A binder for this site on an archaeal Clan AA aspartic protease faces a mixed chemical surface. Strands expose nonpolar side chains among glutamates and other polar groups, while neighbouring loops carry arginines. The problem is to cover the greasy parts without burying charges or hydrogen-bonding groups unpartnered.

Target sequence: MGHIYVEALLGDPRRRRVRPVRLLADTGATYLSLPPDLAEELSLRVEGEVELPLADGRAVRAGMALAWLEVSGRGTVVQAAIFDVDEPLLGVMALEALGLAVDPATGELRPTRGFLARA

Starting design, a helical minibinder of 69 residues: DDDDDEVAAEWTILFAKIFLNYLEEDDDFDDDIVINILRRLIYRFRRFGLRRLYRLLRRLRRRRRRRRQ

Predicted structure:
């Protein structure tokens, strides 16, 4: 299974500060996961510290923010976990929020049923 | 397991709290986006059996729908 990178527009929920970001699709991650410096650049409101269980069974303390996420013309507000992650991750809840899934054979995103909530 | 449910509930409660703060400050979100977010939150609370939060979010979605009318 190779690395799958997704080009996205990422910003604050009001889209006052939106920029292209390359996200590593990671179905082992629950949330969109961002390093703190990227959250600052996007002017995200990082609130609270909440325990975040990781796929390997460890837990970290993460801040939480809402962010605008737009991929392939689909956009909505998603929950982002803010912690010292090596690179921005596109997690399963963010993919589901956009009605997208990763095709592991091609490395491309494919629409799934059930997401038309922007319309 | 109760600990996993509590962690998931904490994340979902915080999502709802922060989003409500955005709406109270300046309600400039499209109605369809607000309804989309509330539907996703309600689905998560129902799926996890978080009935107190489920009822809160349903009341909030009813209030938003009345405003749209």
């Amino acid at each position: 299974m190779g690395h799958i990178y997704v080009e996205a527009l990422l910003g604050d929920p009001r889209r006052r500060r939106v920029r292209p970001v390359r996200l590593l699709a990671d179905t082992g991650a629950t949330y969109l996961s961002l390093p703190p410096d990227l959250a600052e650049e996007l002017s995200l409101r990082v609130e609270g510290e909440v325990e975040l269980p990781l796929a390997d069974g460890r837990a970290v303390r993460a801040g939480m923010a809402l962010a605008w996420l737009e991929v392939s013309g689909r956009g909505t507000v998603v929950q982002a976990a803010i912690f010292d992650v090596d690179e921005p991750l596109l997690g399963v809840m963010a993919l589901e929020a956009l009605g997208l899934a990763v095709d592991p054979a091609t490395g491309e995103l494919r629409p799934t049923r059930g997401f038309l909530a922007r319309a | 397991d109760d600990d996993d449910d509590e962690v998931a509930a904490e994340w979902t409660i915080l999502f709802a709290k922060i989003f409500l703060n955005y709406l109270e400050e300046d309600d400039d979100f499209d109605d369809d986006i607000v309804i989309n977010i509330l539907r996703r939150l309600i689905y998560r609370f129902r799926r996890f059996g978080l009935r107190r939060l489920y009822r809160l979010l349903r009341r909030l979605r009813r209030r938003r729908r009345r405003r749209r009318q």

All structures and binding effects here are computed, not measured. Each mutant is made from, and compared with, the incumbent, meaning the best design so far.

Q: Is the W11M mutant predicted to strengthen or weaken binding to the target?

A: It is predicted to strengthen it, and becomes the incumbent. In the binder's first helix, Trp11 lies against target Tyr31, Val50, Leu52, Ala62, Met64 and Ala81. Methionine keeps Tyr31, Val50 and Met64, preserves the backbone hydrogen bond to target Gln79 and now also rests against that residue. A flexible nonpolar chain may fit this patch more comfortably than a rigid indole.

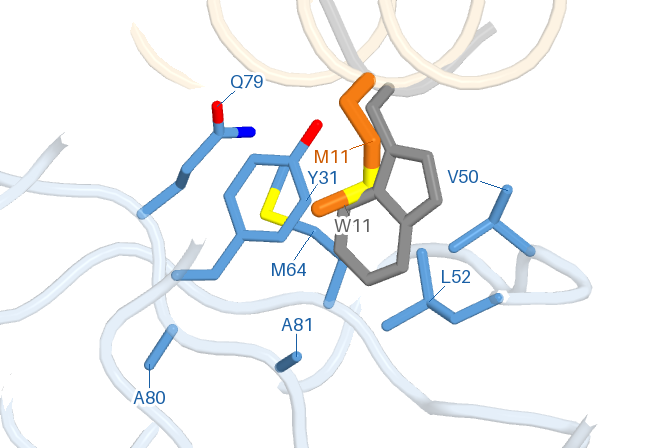
W11M, with the old side chain gray, the new one orange and target residues including Tyr31, Val50, Met64 and Gln79 blue. Here and below, any dashes link polar atoms that lie close in one sampled model; the description keeps to bonds found in a majority of the models.

Q: What is F15S + Y22V expected to do to binding?

A: It greatly impairs predicted binding, so the incumbent stays. Both first-helix rings cover target Leu66, with Phe15 also reaching target Gln79 and Tyr22 reaching target Pro13 and Arg45. The mutant cannot be placed reliably on the target. Lost aromatic surface is a likely cause, though the two edits cannot be separated.

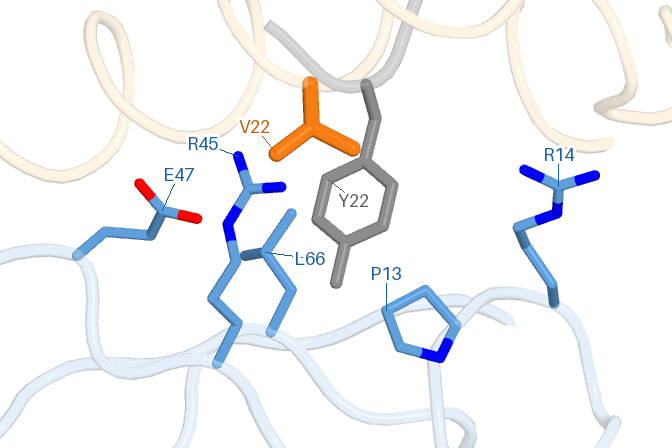
Y22V beside target Pro13, Arg14, Arg45, Glu47 and Leu66.

Q: What's the computed verdict on F15L + I37Y?

A: Unfavorable: much weaker predicted binding, and neither edit is kept. Leucine shrinks the side chain over target Leu66 and Gln79, while tyrosine enlarges the second-helix residue that meets target Val77. No dependable bound arrangement emerges, and either change of shape could be responsible.

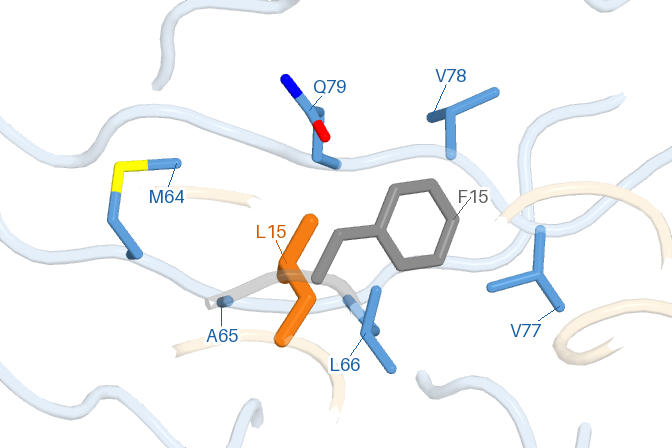
F15L among target Met64, Leu66, Val77, Val78 and Gln79.

Q: Is predicted binding lower or higher after I33V?

A: Neither; it is essentially the same, and the incumbent keeps Ile33. This second-helix position touches target Trp68 with either side chain, so isoleucine's extra carbon seems dispensable.

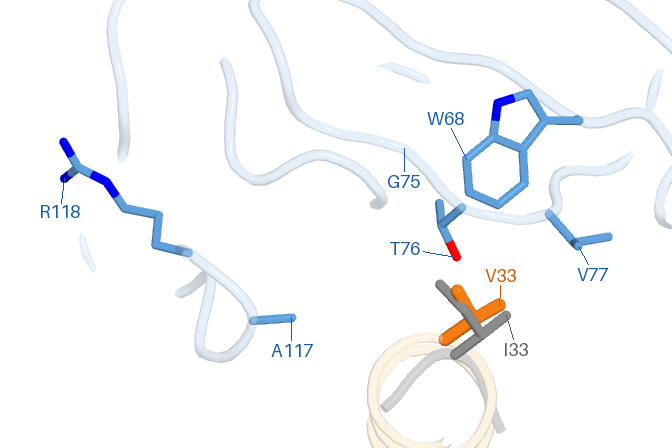
I33V near target Trp68, Gly75, Thr76 and Val77.

Q: Briefly: Y22Q + N36L and binding?

A: The pair sharply impairs modelled binding and is dropped. Binder Gln22 retains the backbone hydrogen bond to target Arg14 but loses the ring's contacts with Pro13, Arg45 and Leu66. In the second helix, Asn36 hydrogen-bonds to target Thr76, whereas leucine, with no polar side-chain group, finds no lasting partner. Both losses may matter.

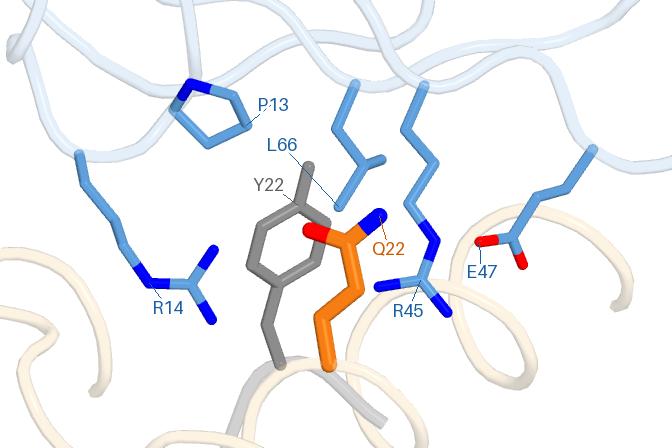
Y22Q with target Pro13, Arg14, Arg45 and Leu66.

Q: Does F15Y + D30E make the binder less effective in the predictions?

A: Yes, far less effective, and the incumbent stands. Binder Tyr15 still covers target Leu66 and Gln79 and adds a hydrogen bond to the backbone of Val77. Binder loop residue 30 keeps its salt bridge with target Arg15. However, binder Asn36 and Arg40 both lose their hydrogen bonds to target Thr76. Accommodating the new hydroxyl may disturb the second helix.

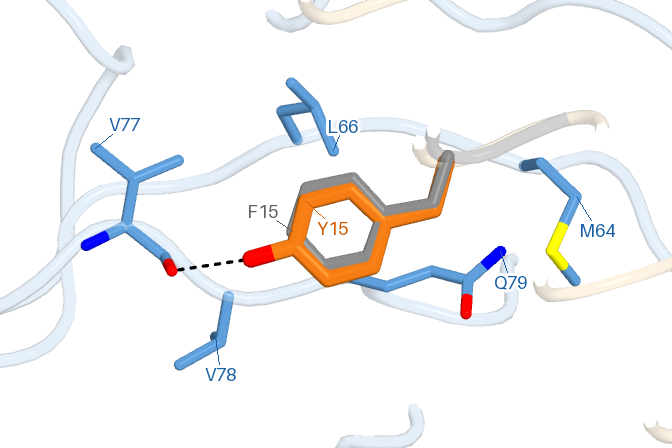
F15Y with target Leu66, Val77, Val78 and Gln79.

Q: Is the D30E + L56F mutant predicted to bind more strongly or more weakly?

A: More strongly, by prediction, and both edits join the incumbent. Binder Glu30 pairs with target Arg15 as aspartate does, and third-helix position 56 has no stable target contact before or after. Binder Phe15 gains contact with target Val78, perhaps through a small shift in seating. Neither edit can be credited alone, but Glu30's presence here points to F15Y as the previous mutant's likelier problem.

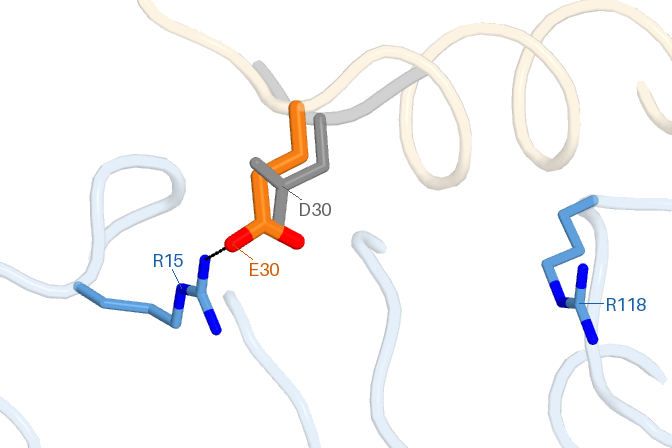
D30E near target Arg15 and Arg118.

Q: What does Y22K + D32L do to modelled binding?

A: It severely impairs it, and both edits are discarded. Binder Tyr22 sits among target Pro13, Arg45 and Leu66, while second-helix Asp32 touches target Arg118. The mutant has no trustworthy placement. Adding a positive charge and removing a negative one near arginines could be costly, as could losing the ring.

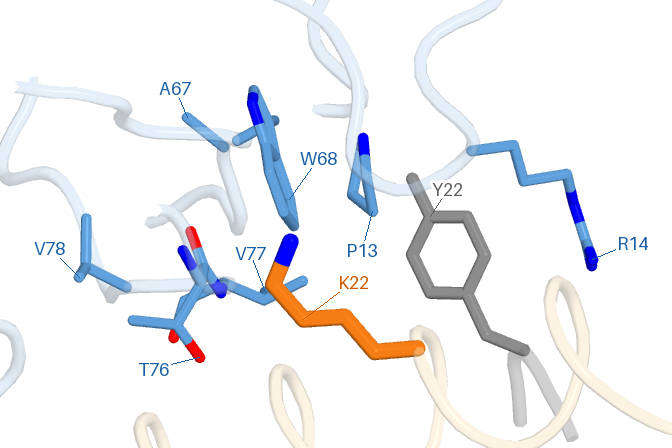
Y22K laid onto the earlier design's pose, with target Pro13, Arg14, Trp68 and Val77.

Q: What's the predicted verdict on D4L + I37W?

A: Unfavorable: much weaker computed binding, leaving the incumbent unchanged. Binder position 4, early in the first helix, only grazes target Pro53 either way. Binder Trp37 still meets target Val77, but binder Met11 loses its packing against target Gln79, and binder Tyr22 and Asp28 lose their hydrogen bond and salt bridge to target Arg14. The bulky indole may lever the binder out of position.

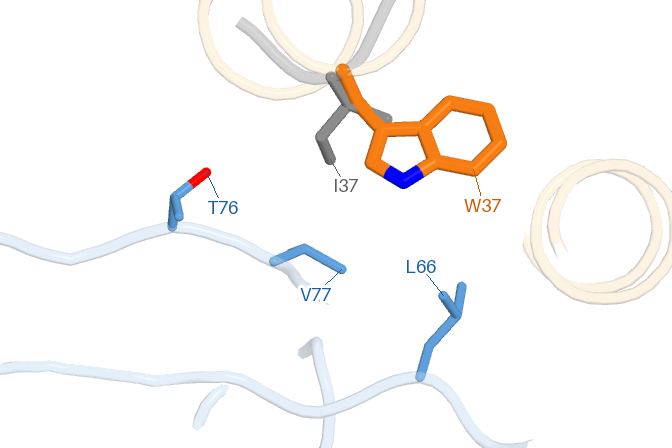
I37W beside target Leu66, Thr76 and Val77.

Q: Is computed binding lower or higher after F15L alone?

A: Far lower, so Phe15 stays. In the incumbent its ring spans target Leu66, Val77, Val78 and Gln79; with leucine, the complex cannot be modelled with confidence. This single edit suggests that nonpolar character is insufficient here, and that the ring's size and flatness matter.

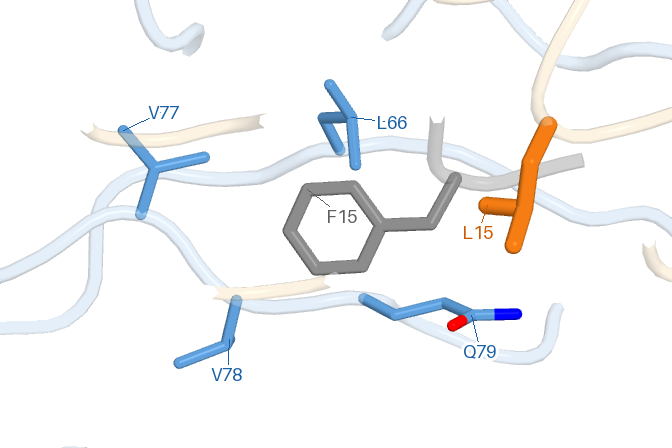
F15L with target Leu66, Val77, Val78 and Gln79.

Q: Briefly: A8Q and binding?

A: No real effect is predicted, and the edit is not carried forward. Alanine and glutamine alike only brush target Tyr31, so this first-helix position appears to lie at the rim, with room to spare.

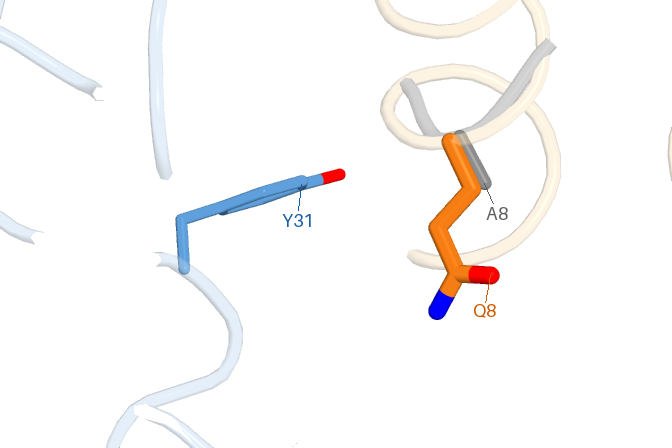
A8Q next to target Tyr31.

Q: Is R40Q expected to make the binder less effective?

A: No, about equally effective, and the incumbent keeps Arg40. From the second helix, glutamine retains the hydrogen bond to target Val77's backbone and the contact with Ala97, but not the bond to Thr76. Binder Asn36 gains packing with target Thr76 and a hydrogen bond to Ala97's backbone, and binder Ile33 reaches target Val77. Meanwhile binder Asp28 and Asp32 part from target Arg16 and Arg118, respectively. The gains and losses plausibly cancel.

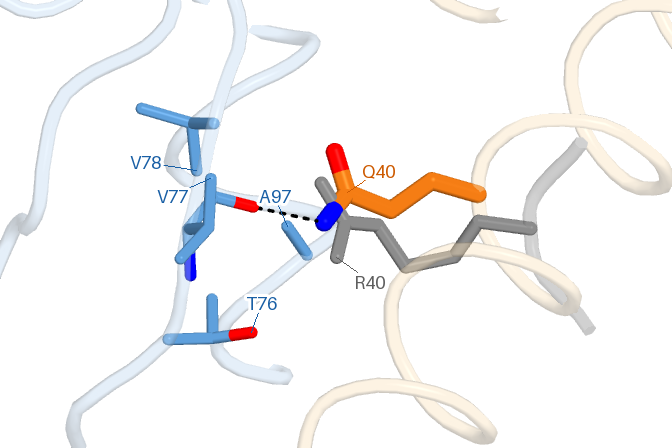
R40Q with target Thr76, Val77, Val78 and Ala97.

Q: Is the F15M + K17R mutant predicted to strengthen or weaken binding?

A: It is predicted to weaken it greatly, and is set aside. Binder Met15 holds target Leu66 and Gln79 but gives up Val77 and Val78. On the same helix, Arg17 forms a salt bridge with target Glu47 that lysine lacks, while elsewhere binder Asp32 leaves target Arg118. Given the F15L result, the missing ring probably outweighs the new charge pair.

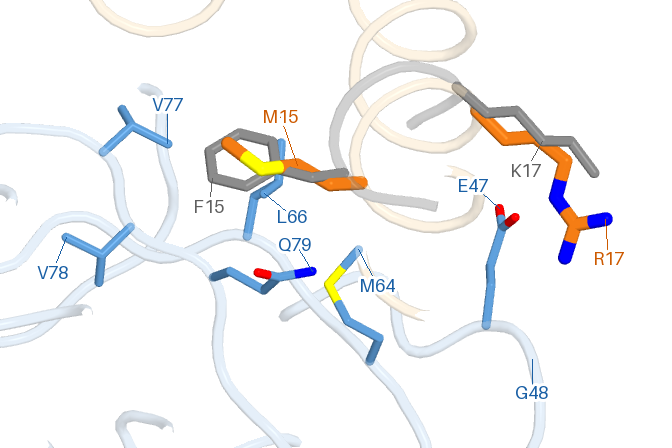
F15M + K17R with target Glu47, Leu66, Val77, Val78 and Gln79.

Q: What does L57M + R65E do to predicted binding?

A: It enhances it, and this mutant becomes the incumbent. Both positions lie in the third helix, with no persistent target contact before or after, and binder Asp32 loses touch with target Arg118. The contacts do not explain the gain. Glutamate might ease repulsion within this arginine-rich helix, but neither edit is tested alone.

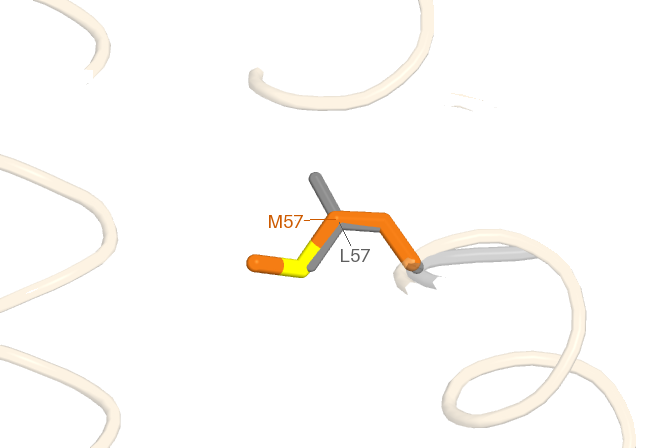
L57M, with no target residue close enough to be drawn.

Q: What's the modelled verdict on E10R + I18A?

A: Unfavorable: much weaker predicted binding, so neither first-helix edit is kept. Binder Arg10 still touches target Val50 and adds a hydrogen bond to Glu49's backbone. Binder Ala18 keeps target Glu47 and Leu66 but no longer reaches Met64, and binder Phe19 slips off target Leu66. New contacts from binder Val7 to target Pro53 and binder Asn21 to target Glu47 do not rescue the mutant. Thinner nonpolar packing is a plausible cause, although the charge reversal may contribute.

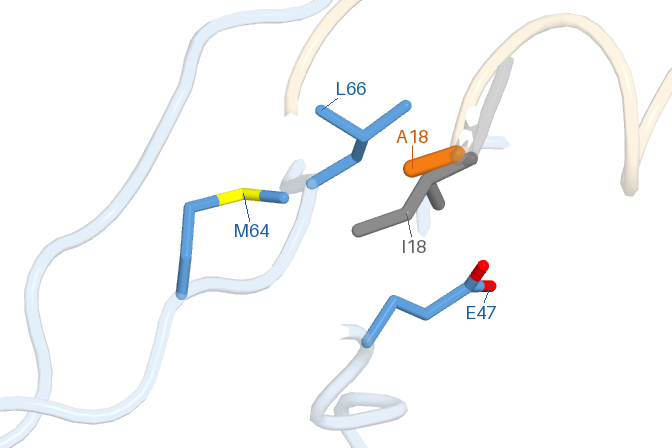
I18A with target Glu47, Met64 and Leu66.

Q: Is predicted binding lower or higher after I37W alone?

A: Far lower, and the incumbent stays. Binder Ile37 rests on target Val77, whereas the tryptophan mutant yields no reliable complex. This edit is enough to do the damage, which supports the inference that large rings also crowd this position in the paired mutants.

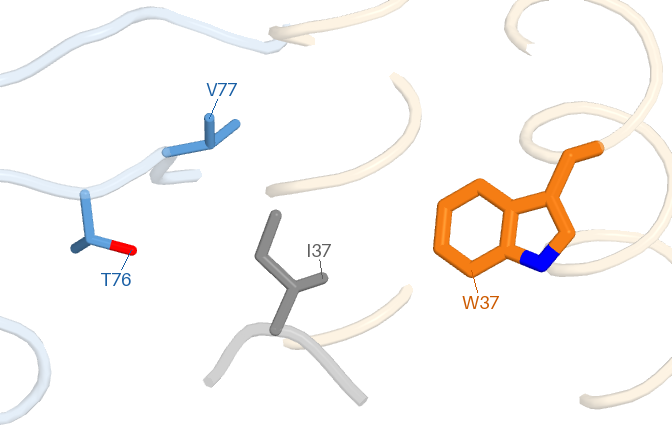
I37W laid onto the earlier design's pose, with target Thr76 and Val77.

The best design overall carries W11M + D30E + L56F + L57M + R65E. It is predicted to bind far better than the start, and its interface is modelled with confidence.

Final sequence: DDDDDEVAAEMTILFAKIFLNYLEEDDDFEDDIVINILRRLIYRFRRFGLRRLYRFMRRLRRRRERRRQ

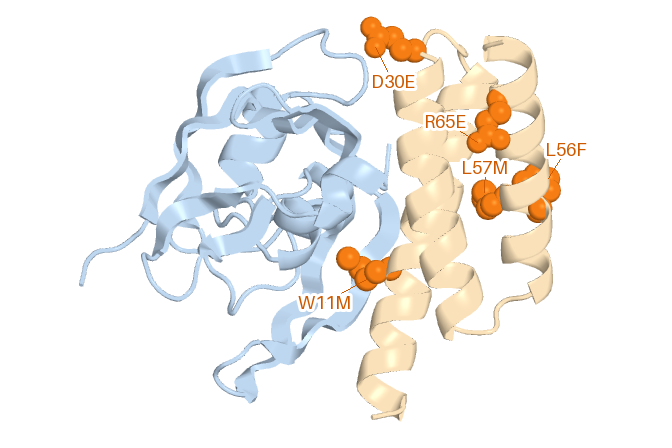
The whole final complex, with the target pale blue, the binder pale orange and side chains that differ from the start as orange spheres.

The predictions favor a binder that lays a closely fitted nonpolar face across the target's strands. At binder position 11, methionine is preferred to tryptophan against target Tyr31, Val50 and Met64. Position 15 calls for phenylalanine over target Leu66, Val78 and Gln79, and position 37 for a compact side chain such as isoleucine against target Val77. Binder Ile18, on target Met64 and Leu66, and binder Tyr22, among target Pro13, Arg45 and Leu66, also look worth keeping, though that evidence comes only from paired edits.

Around this face, the favored design pairs binder Glu25, Asp28 and Glu30 with target Arg45, Arg14 and Arg15, and offers hydrogen bonds from binder positions 36 and 40 to target Thr76 and Val77's backbone. The binder tolerates glutamine at 8 or 40 and valine at 33, and edits away from the interface can help. The predictions argue against replacing the binder's Phe15, even with a close relative, placing a large ring at 37, or giving up central packing in exchange for an extra polar contact.